The binder covered a mostly helical patch on a DUF4442 domain-containing protein from Saprospirales. Proline and alanines formed a small nonpolar area at one end of the patch, polar and charged side chains lined the other, and neighbouring loops supplied acidic residues.

Target sequence: MPQATTDTDTSNAAQSLSLTAFIQNLNTPWKLCLYFFRHLPSCWFWGVRVKECTPDKAVVAIPFSWRTQNPFRSTYFAALAGAAELSTGLMAMIAIQDKGRISMLITGMEMKYLRKATGLTIFTCEEGPAIHAAVQRAIETGLGQEVRVHTTGSDADGDVVCEAWFTWSFKRKVQK

Starting nanobody (VHH) sequence: EVQLVESGGGLVQAGGSLRLSCVASGITLDDDYTAWYRQPPGNERDWVATIYKDTTYYADSVKGRFTVSRDNAKNTLYLQMNSLEPEDTATYYCWDSKYRIWGQGTLVTVSS

Folding the sequences together gives this model.
């Protein structure tokens, strides 16, 4: 799960380098696997993998397996939702990195299950710019800012099996 | 149809200047959060600058060198790039938050 806040309070050249390292860590499989095992064991247990993560796009895969199945031989709806959320949350974590204390949390979700997910499901979210914009508005206004973002779950053949929308809320915490 | 079209890219020497334009059609830019991004060759797309309700925001790497502006009469977003360096070489895109659309991009090459 993404961090809700950071204690870093300024932007400068050092924070820019830290952001690059942060993104590199998100794209390093063994570091992410260790992070899941320690801090997000649901995603570790389900075998959720990050295939690509950049400031504007995230690609997250979840397998169909004994660990992710439902009683009807398809992927459990909550496991799909967890992978879908992660595809948006990774970009939220990037957007708040090194920008002081900014809270992030989901205030709503909608998911549509269009076909049975009986194999690998790949969630693609290209809404990084919208998330970044919301974080910037939260920083500049000092007010809570929401953004509703979309992610699409596709099977290995590229056919859409589900879609999800998550409303992320960001607010700068003015504390010392 | 909603469309963003960038122009003004090209080859420029280091230390030079270039002005990019992004013309919107089918939408009005005047109250949207609109932004410039760039994608260096072989790298991810990076945020560059944003304008929202006459307030401007810049990535640290371009502060003091780049200026974003908007001409509402022409429905056009501009990016004035000064003191260009080879690391500014990229395809530059404009993006609109309301419609969540990208332009086609315009290539800027900065030579030594």

Every binding outcome came from a prediction of the interface, and the structures too were computed, not measured. Residues are numbered sequentially along each chain, without an antibody scheme.

At the start, the binder's framework residues Tyr37 and Trp102 lay against target Pro129, and Trp47 against target His132 and Gln136. Framework Glu44 met target Thr54, while Arg45 formed a salt bridge with target Asp56. From the binder's complementarity-determining regions (CDRs), Tyr33, Tyr52, Tyr57 and Trp95 lined the helical surface, and Arg100 reached the loop and strand beside it. Each round changed the best design so far, called the template, and was compared with it.

## Round 1: R100K

The change R100K, in CDR3, ranked worse than the starting design. Binder Arg100 had rested against target Glu127 and Ala130, forming a salt bridge with Glu127 and a hydrogen bond to the backbone of target Arg148. Lysine keeps the charge but is shorter and has fewer hydrogen-bond donors, which may have mattered in this template. The variant could not be placed reliably on the target and was dropped.

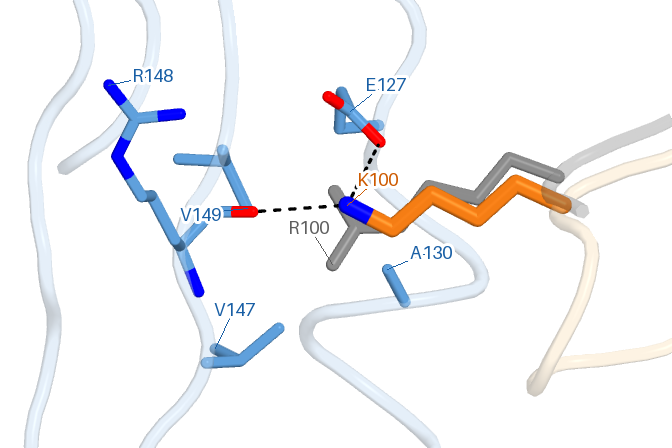
R100K is shown with the old side chain in gray, the new one in orange, and target residues including Glu127, Ala130 and Arg148 in blue. Throughout, dashed lines are the polar contacts of just the one model drawn; the description keeps to bonds found in a majority of the models.

## Round 2: Y52H, K53R, T55S, Y57L

Predicted affinity increased with the CDR2 changes Y52H, K53R, T55S and Y57L. Binder Tyr52 had leaned on target Arg137, whereas His52 hydrogen-bonded to target Glu140. Binder Tyr57 had covered Glu140, whereas Leu57 lay against target Gln136. The new Ser55 only grazed Glu140, and position 53 made no lasting contact before or after.

Elsewhere in the binder, Tyr33 left target Ala133 and gained a hydrogen bond to Glu140, and Thr50 settled against Gln136. Giving the Glu140 carboxylate polar partners may have helped, although no single change could be credited. This variant became the template.

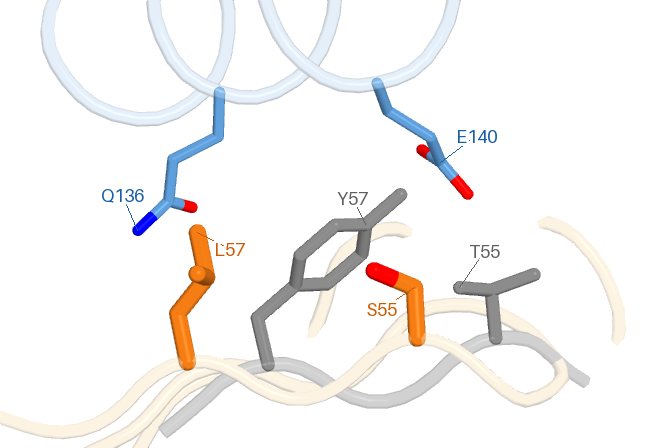
Y57L and T55S are shown beside target Gln136 and Glu140.

## Round 3: H52K

With H52K, predicted binding was far weaker, and the template kept His52. That histidine had hydrogen-bonded to target Glu140. Lysine could in principle pair with the glutamate, but no dependable bound structure emerged. One possible reason is that its positive charge was unwelcome near target Arg137.

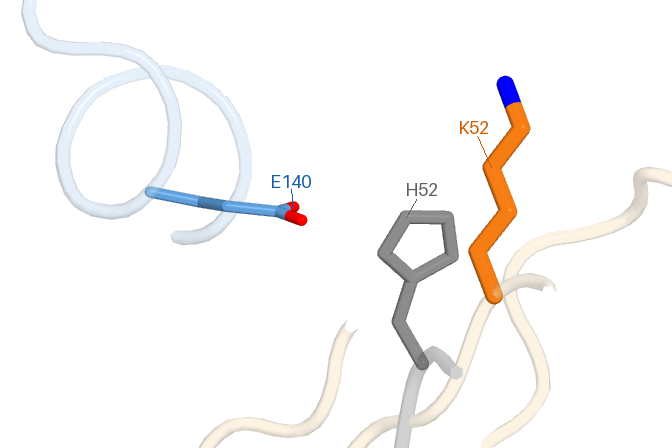
H52K is shown next to target Glu140.

## Round 4: H52Y, R53K, L57Y

Restoring three starting residues through H52Y, R53K and L57Y made the design far less likely to bind, by the model. The changes removed the histidine bonded to target Glu140 and the leucine against target Gln136, and the new contacts were uncertain. Of the round 2 changes only T55S remained, so it seemed insufficient by itself to explain that gain. The template stood.

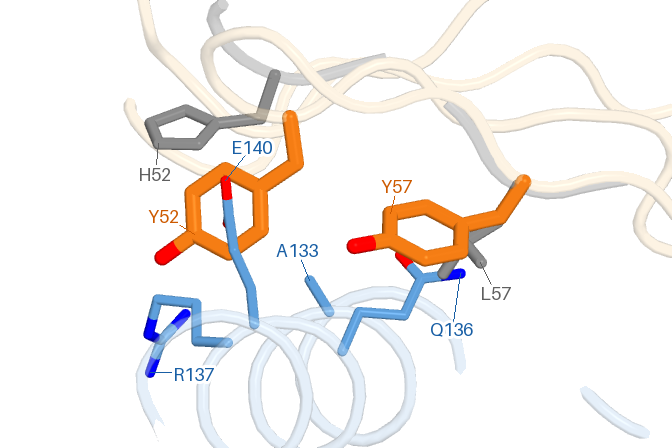
H52Y and L57Y are overlaid on the template's pose, near target Gln136, Arg137 and Glu140.

## Round 5: Y33I, T50V, L57F

The combination of Y33I in CDR1 with T50V and L57F in CDR2 ranked far worse and was discarded. Binder Tyr33 had contacted target Arg137 and hydrogen-bonded to Glu140. Binder Thr50 and Leu57 had both touched target Gln136, the threonine also through a hydrogen bond. None of the new side chains could make such bonds, a plausible cost on this polar surface, but the model gave no trustworthy arrangement to confirm it.

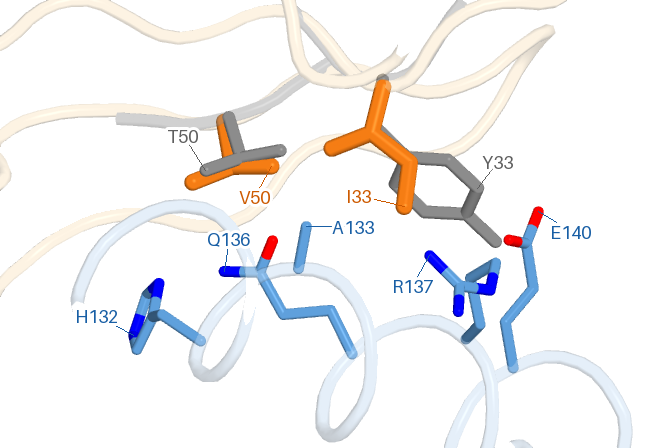
Y33I and T50V are superimposed on the template's pose, with target Gln136, Arg137 and Glu140.

## Round 6: Y33Q

On its own, Y33Q was expected to reduce affinity sharply, and it was not kept. Glutamine can form hydrogen bonds, but in this template it may have been unable to replace the tyrosine's contact with target Arg137 and its reach to Glu140. Where the variant sat remained unresolved.

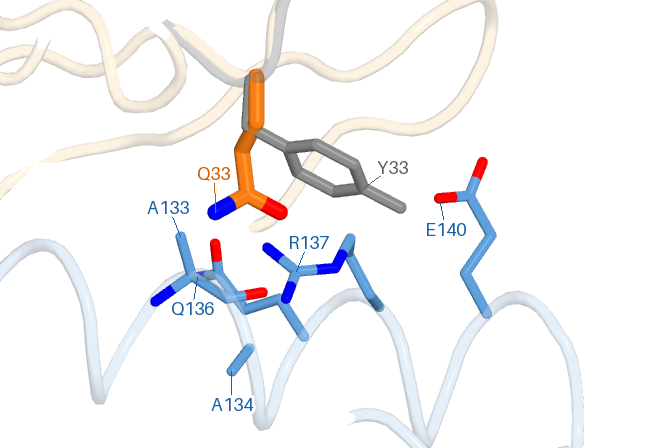
Y33Q is laid onto the template's pose, among target Ala133, Gln136, Arg137 and Glu140.

## Round 7: S55F, W95E, R100F

Predicted affinity decreased steeply when S55F was combined with the CDR3 changes W95E and R100F. Binder Trp95 had covered target Pro129, Ala130 and Ala133, a nonpolar area poorly suited to a charged glutamate. Phenylalanine could not replace the salt bridge from binder Arg100 to target Glu127, and at position 55 it added bulk near target Glu140. Any of these could have contributed, and the variant, which lacked a reliable placement, was set aside.

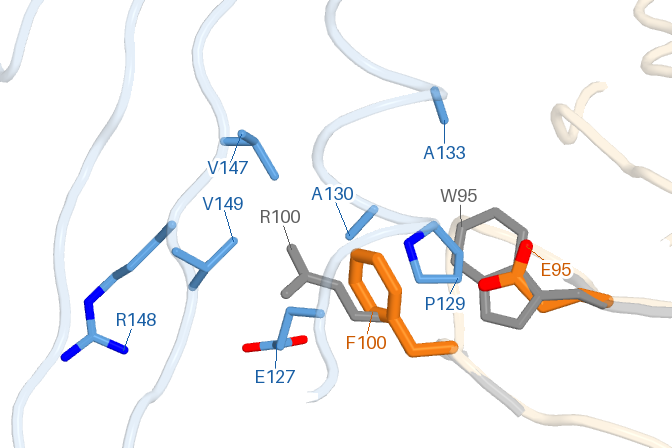
R100F and W95E are overlaid on the template's pose, with target Glu127, Pro129, Ala130 and Ala133.

## Round 8: T50K, S55G, W95L, R100Y

A variant carrying T50K, S55G, W95L and R100Y ranked far worse, leaving the template in place. Its own contacts could not be established. It lacked the threonine bonded to target Gln136, the serine near Glu140 and the arginine paired with Glu127. Leucine kept binder position 95 nonpolar but offered less surface than tryptophan, so several losses may have added up.

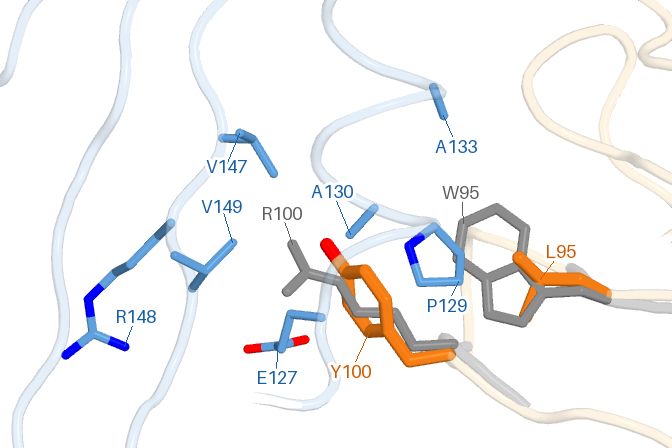
R100Y and W95L are placed on the template's pose, near target Glu127, Pro129, Ala130 and Arg148.

## Round 9: S55P

S55P gave weaker predicted binding and was not carried forward. Proline, like serine, only brushed target Glu140, so the contacts did not explain the result. Its ring may have constrained the CDR2 backbone unfavourably.

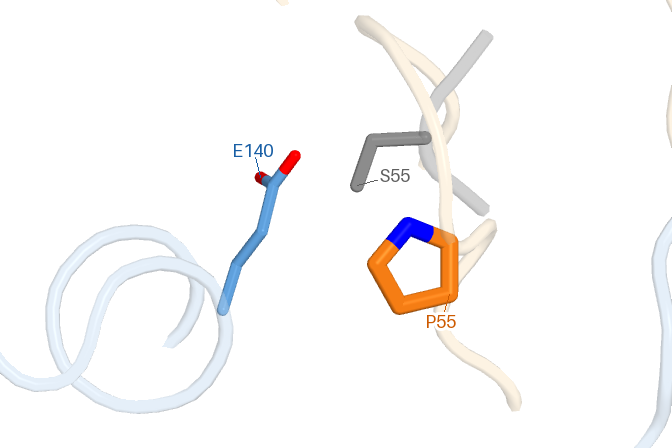
S55P is shown by target Glu140, with the template laid onto the variant's pose.

## Round 10: T50S

By the model, T50S left the design far less likely to bind. Binder Thr50 had both hydrogen-bonded to target Gln136 and fitted against it. Serine retains the hydroxyl but lacks the methyl group, which may have filled space or held the hydroxyl in position. No clear binding geometry was found, and threonine stayed.

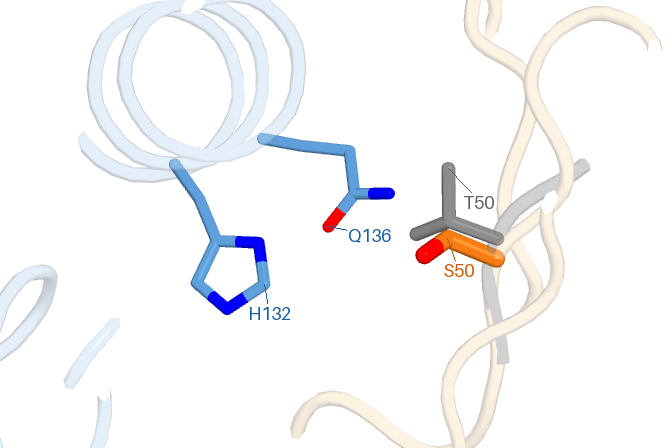
T50S is shown with target His132 and Gln136.

## Round 11: S55Y

A large decrease in predicted affinity followed S55Y, so serine was retained. Binder Ser55 had made only a glancing contact with target Glu140, and losing it seemed too little to account for the drop. The aromatic ring may have crowded this edge of the interface, though its position could not be determined.

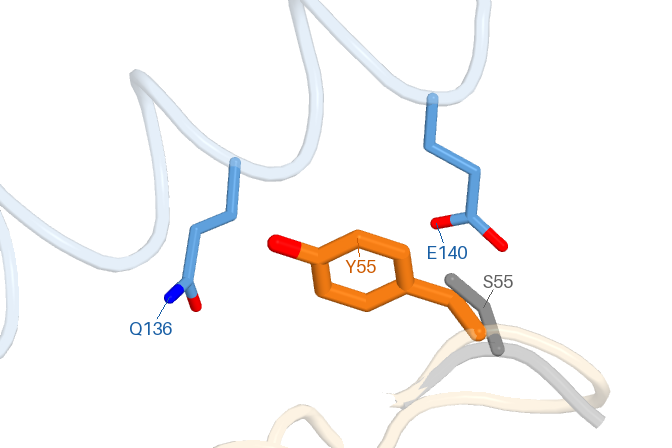
S55Y is superimposed on the template's pose, beside target Gln136 and Glu140.

## Round 12: L57A, W95F, S97N, R100G

Together, L57A, W95F, S97N and R100G were expected to reduce affinity greatly, and none was kept. The changes shrank the side chains facing target Gln136 and the area around Pro129, and removed the one linking to Glu127 and Arg148. Binder Ser97, in CDR3, had only skimmed target Ala133. Lost surface and charge pairing were plausible causes, but the variant had no well-defined bound structure.

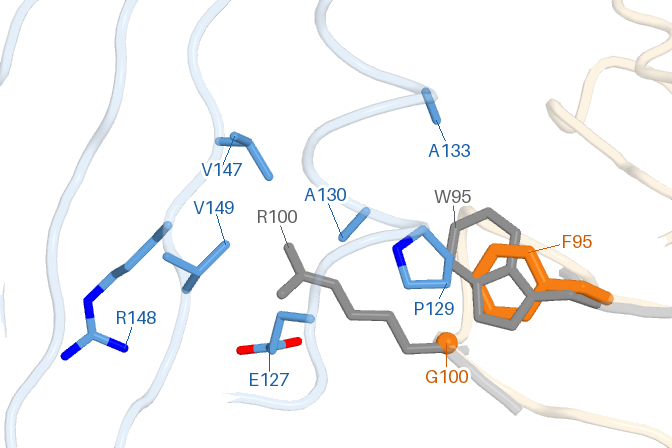
R100G and W95F are laid onto the template's pose, with target Glu127, Pro129, Ala130 and Arg148.

## Round 13: H52M

With H52M, predicted binding was far stronger. In place of the histidine's hydrogen bond to target Glu140, binder Met52 lay across target Gln136, Arg137 and Glu140. These residues have polar tips but hydrocarbon stems, and a flexible, uncharged methionine probably fitted them better than a rigid ring or a charged lysine.

Binder Tyr33 also changed partners, leaving Arg137 and Glu140 to touch target Ala133 and hydrogen-bond to Gln136, while binder Thr50 lost its close fit against Gln136. The variant became the template.

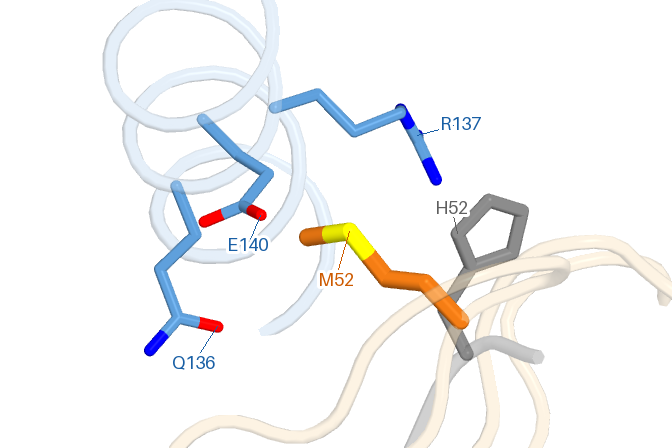
H52M is shown with target Gln136, Arg137 and Glu140.

## Round 14: D32N, Y33Q, R100K

The set D32N, Y33Q and R100K ranked better and was carried forward. Binder Tyr33 had touched target Ala133 and Gln136, hydrogen-bonding to the latter. Gln33 nestled against target Ala133 and Arg137 and hydrogen-bonded to Gln136, Arg137 and the Ala133 backbone, as suits an amide that both donates and accepts. Binder Lys100 preserved the salt bridge to target Glu127 and the bond to the Arg148 backbone, but not the Ala130 contact. Binder Thr50 regained its fit against Gln136, and position 32 in CDR1 had no consistent contact either way.

Y33Q and R100K had each ranked worse alone in earlier templates. Met52 may have created a setting that suited glutamine, but this round could not separate the contributions of the three changes.

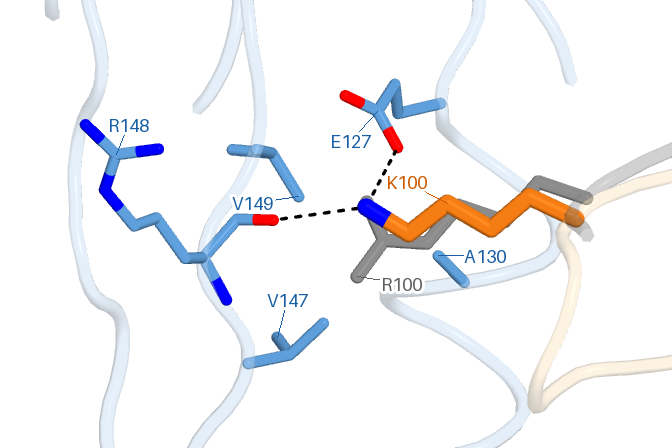
R100K is shown beside target Glu127, Ala130 and Arg148.

## Round 15: T50K, S55T, L57Y, K100Q

Predicted affinity decreased greatly with T50K, S55T, L57Y and K100Q, and the template was unchanged. In that template, Thr50 hydrogen-bonded to target Gln136, Ser55 now did so to target Glu140, and Leu57 rested on both. Larger side chains may have disrupted this cluster, while neutral Gln100 could not form a salt bridge with target Glu127. The model did not settle on a placement for the variant.

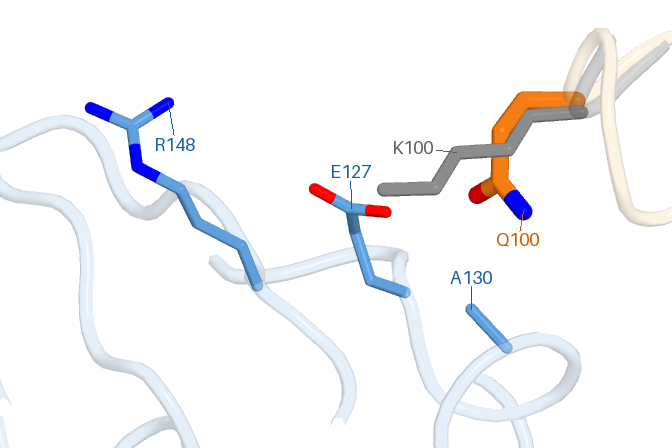
K100Q is overlaid on the template's pose, near target Glu127, Ala130 and Arg148.

## Round 16: Q33F

Q33F ranked far worse, and glutamine was retained. The phenylalanine's contacts were uncertain, but its ring could not reproduce the amide's hydrogen bonds to target Ala133, Gln136 and Arg137. Both residues that had served at position 33 in a template, tyrosine and glutamine, carried a polar group, suggesting that one was useful there.

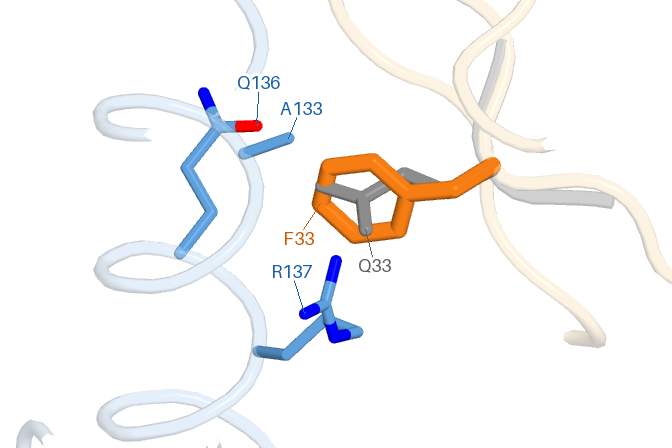
Q33F is placed on the template's pose, among target Ala133, Gln136 and Arg137.

## Final design and target preferences

The best design was the template from round 14, which ranked far better than the start and had a confidently predicted interface. It carried D32N, Y33Q, Y52M, K53R, T55S, Y57L and R100K.

Final sequence: EVQLVESGGGLVQAGGSLRLSCVASGITLDDNQTAWYRQPPGNERDWVATIMRDSTLYADSVKGRFTVSRDNAKNTLYLQMNSLEPEDTATYYCWDSKYKIWGQGTLVTVSS

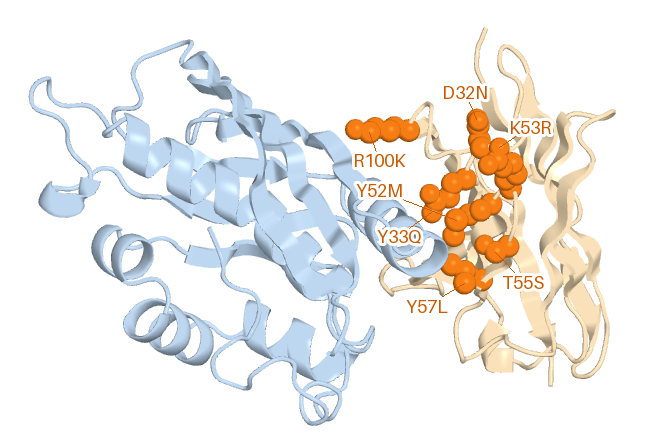
The final complex is shown with the target in pale blue, the binder in pale orange and the side chains that differ from the start as orange spheres.

Around target Gln136, Arg137 and Glu140, the predictions favoured a mix of flexible nonpolar side chains and neutral hydrogen-bonding ones. Single changes supported Met52, Thr50 and Ser55 in the binder. Leu57 and Gln33 entered only in combinations, the glutamine once Met52 was present. Over target Pro129, Ala130 and Ala133, every template had the broad ring of Trp95, and opposite target Glu127 every template had arginine or lysine at position 100. Those two features were removed only alongside other changes, so their individual weight was less certain. The framework contacts from Tyr37, Arg45, Trp47 and Trp102 were present at both start and finish but went untested.

The predictions disfavoured lysine at binder position 52, trimming Thr50 to serine, proline or an aromatic ring at 55, and a purely nonpolar side chain at 33. They also went against every combination that replaced Trp95 or removed the positive charge at 100.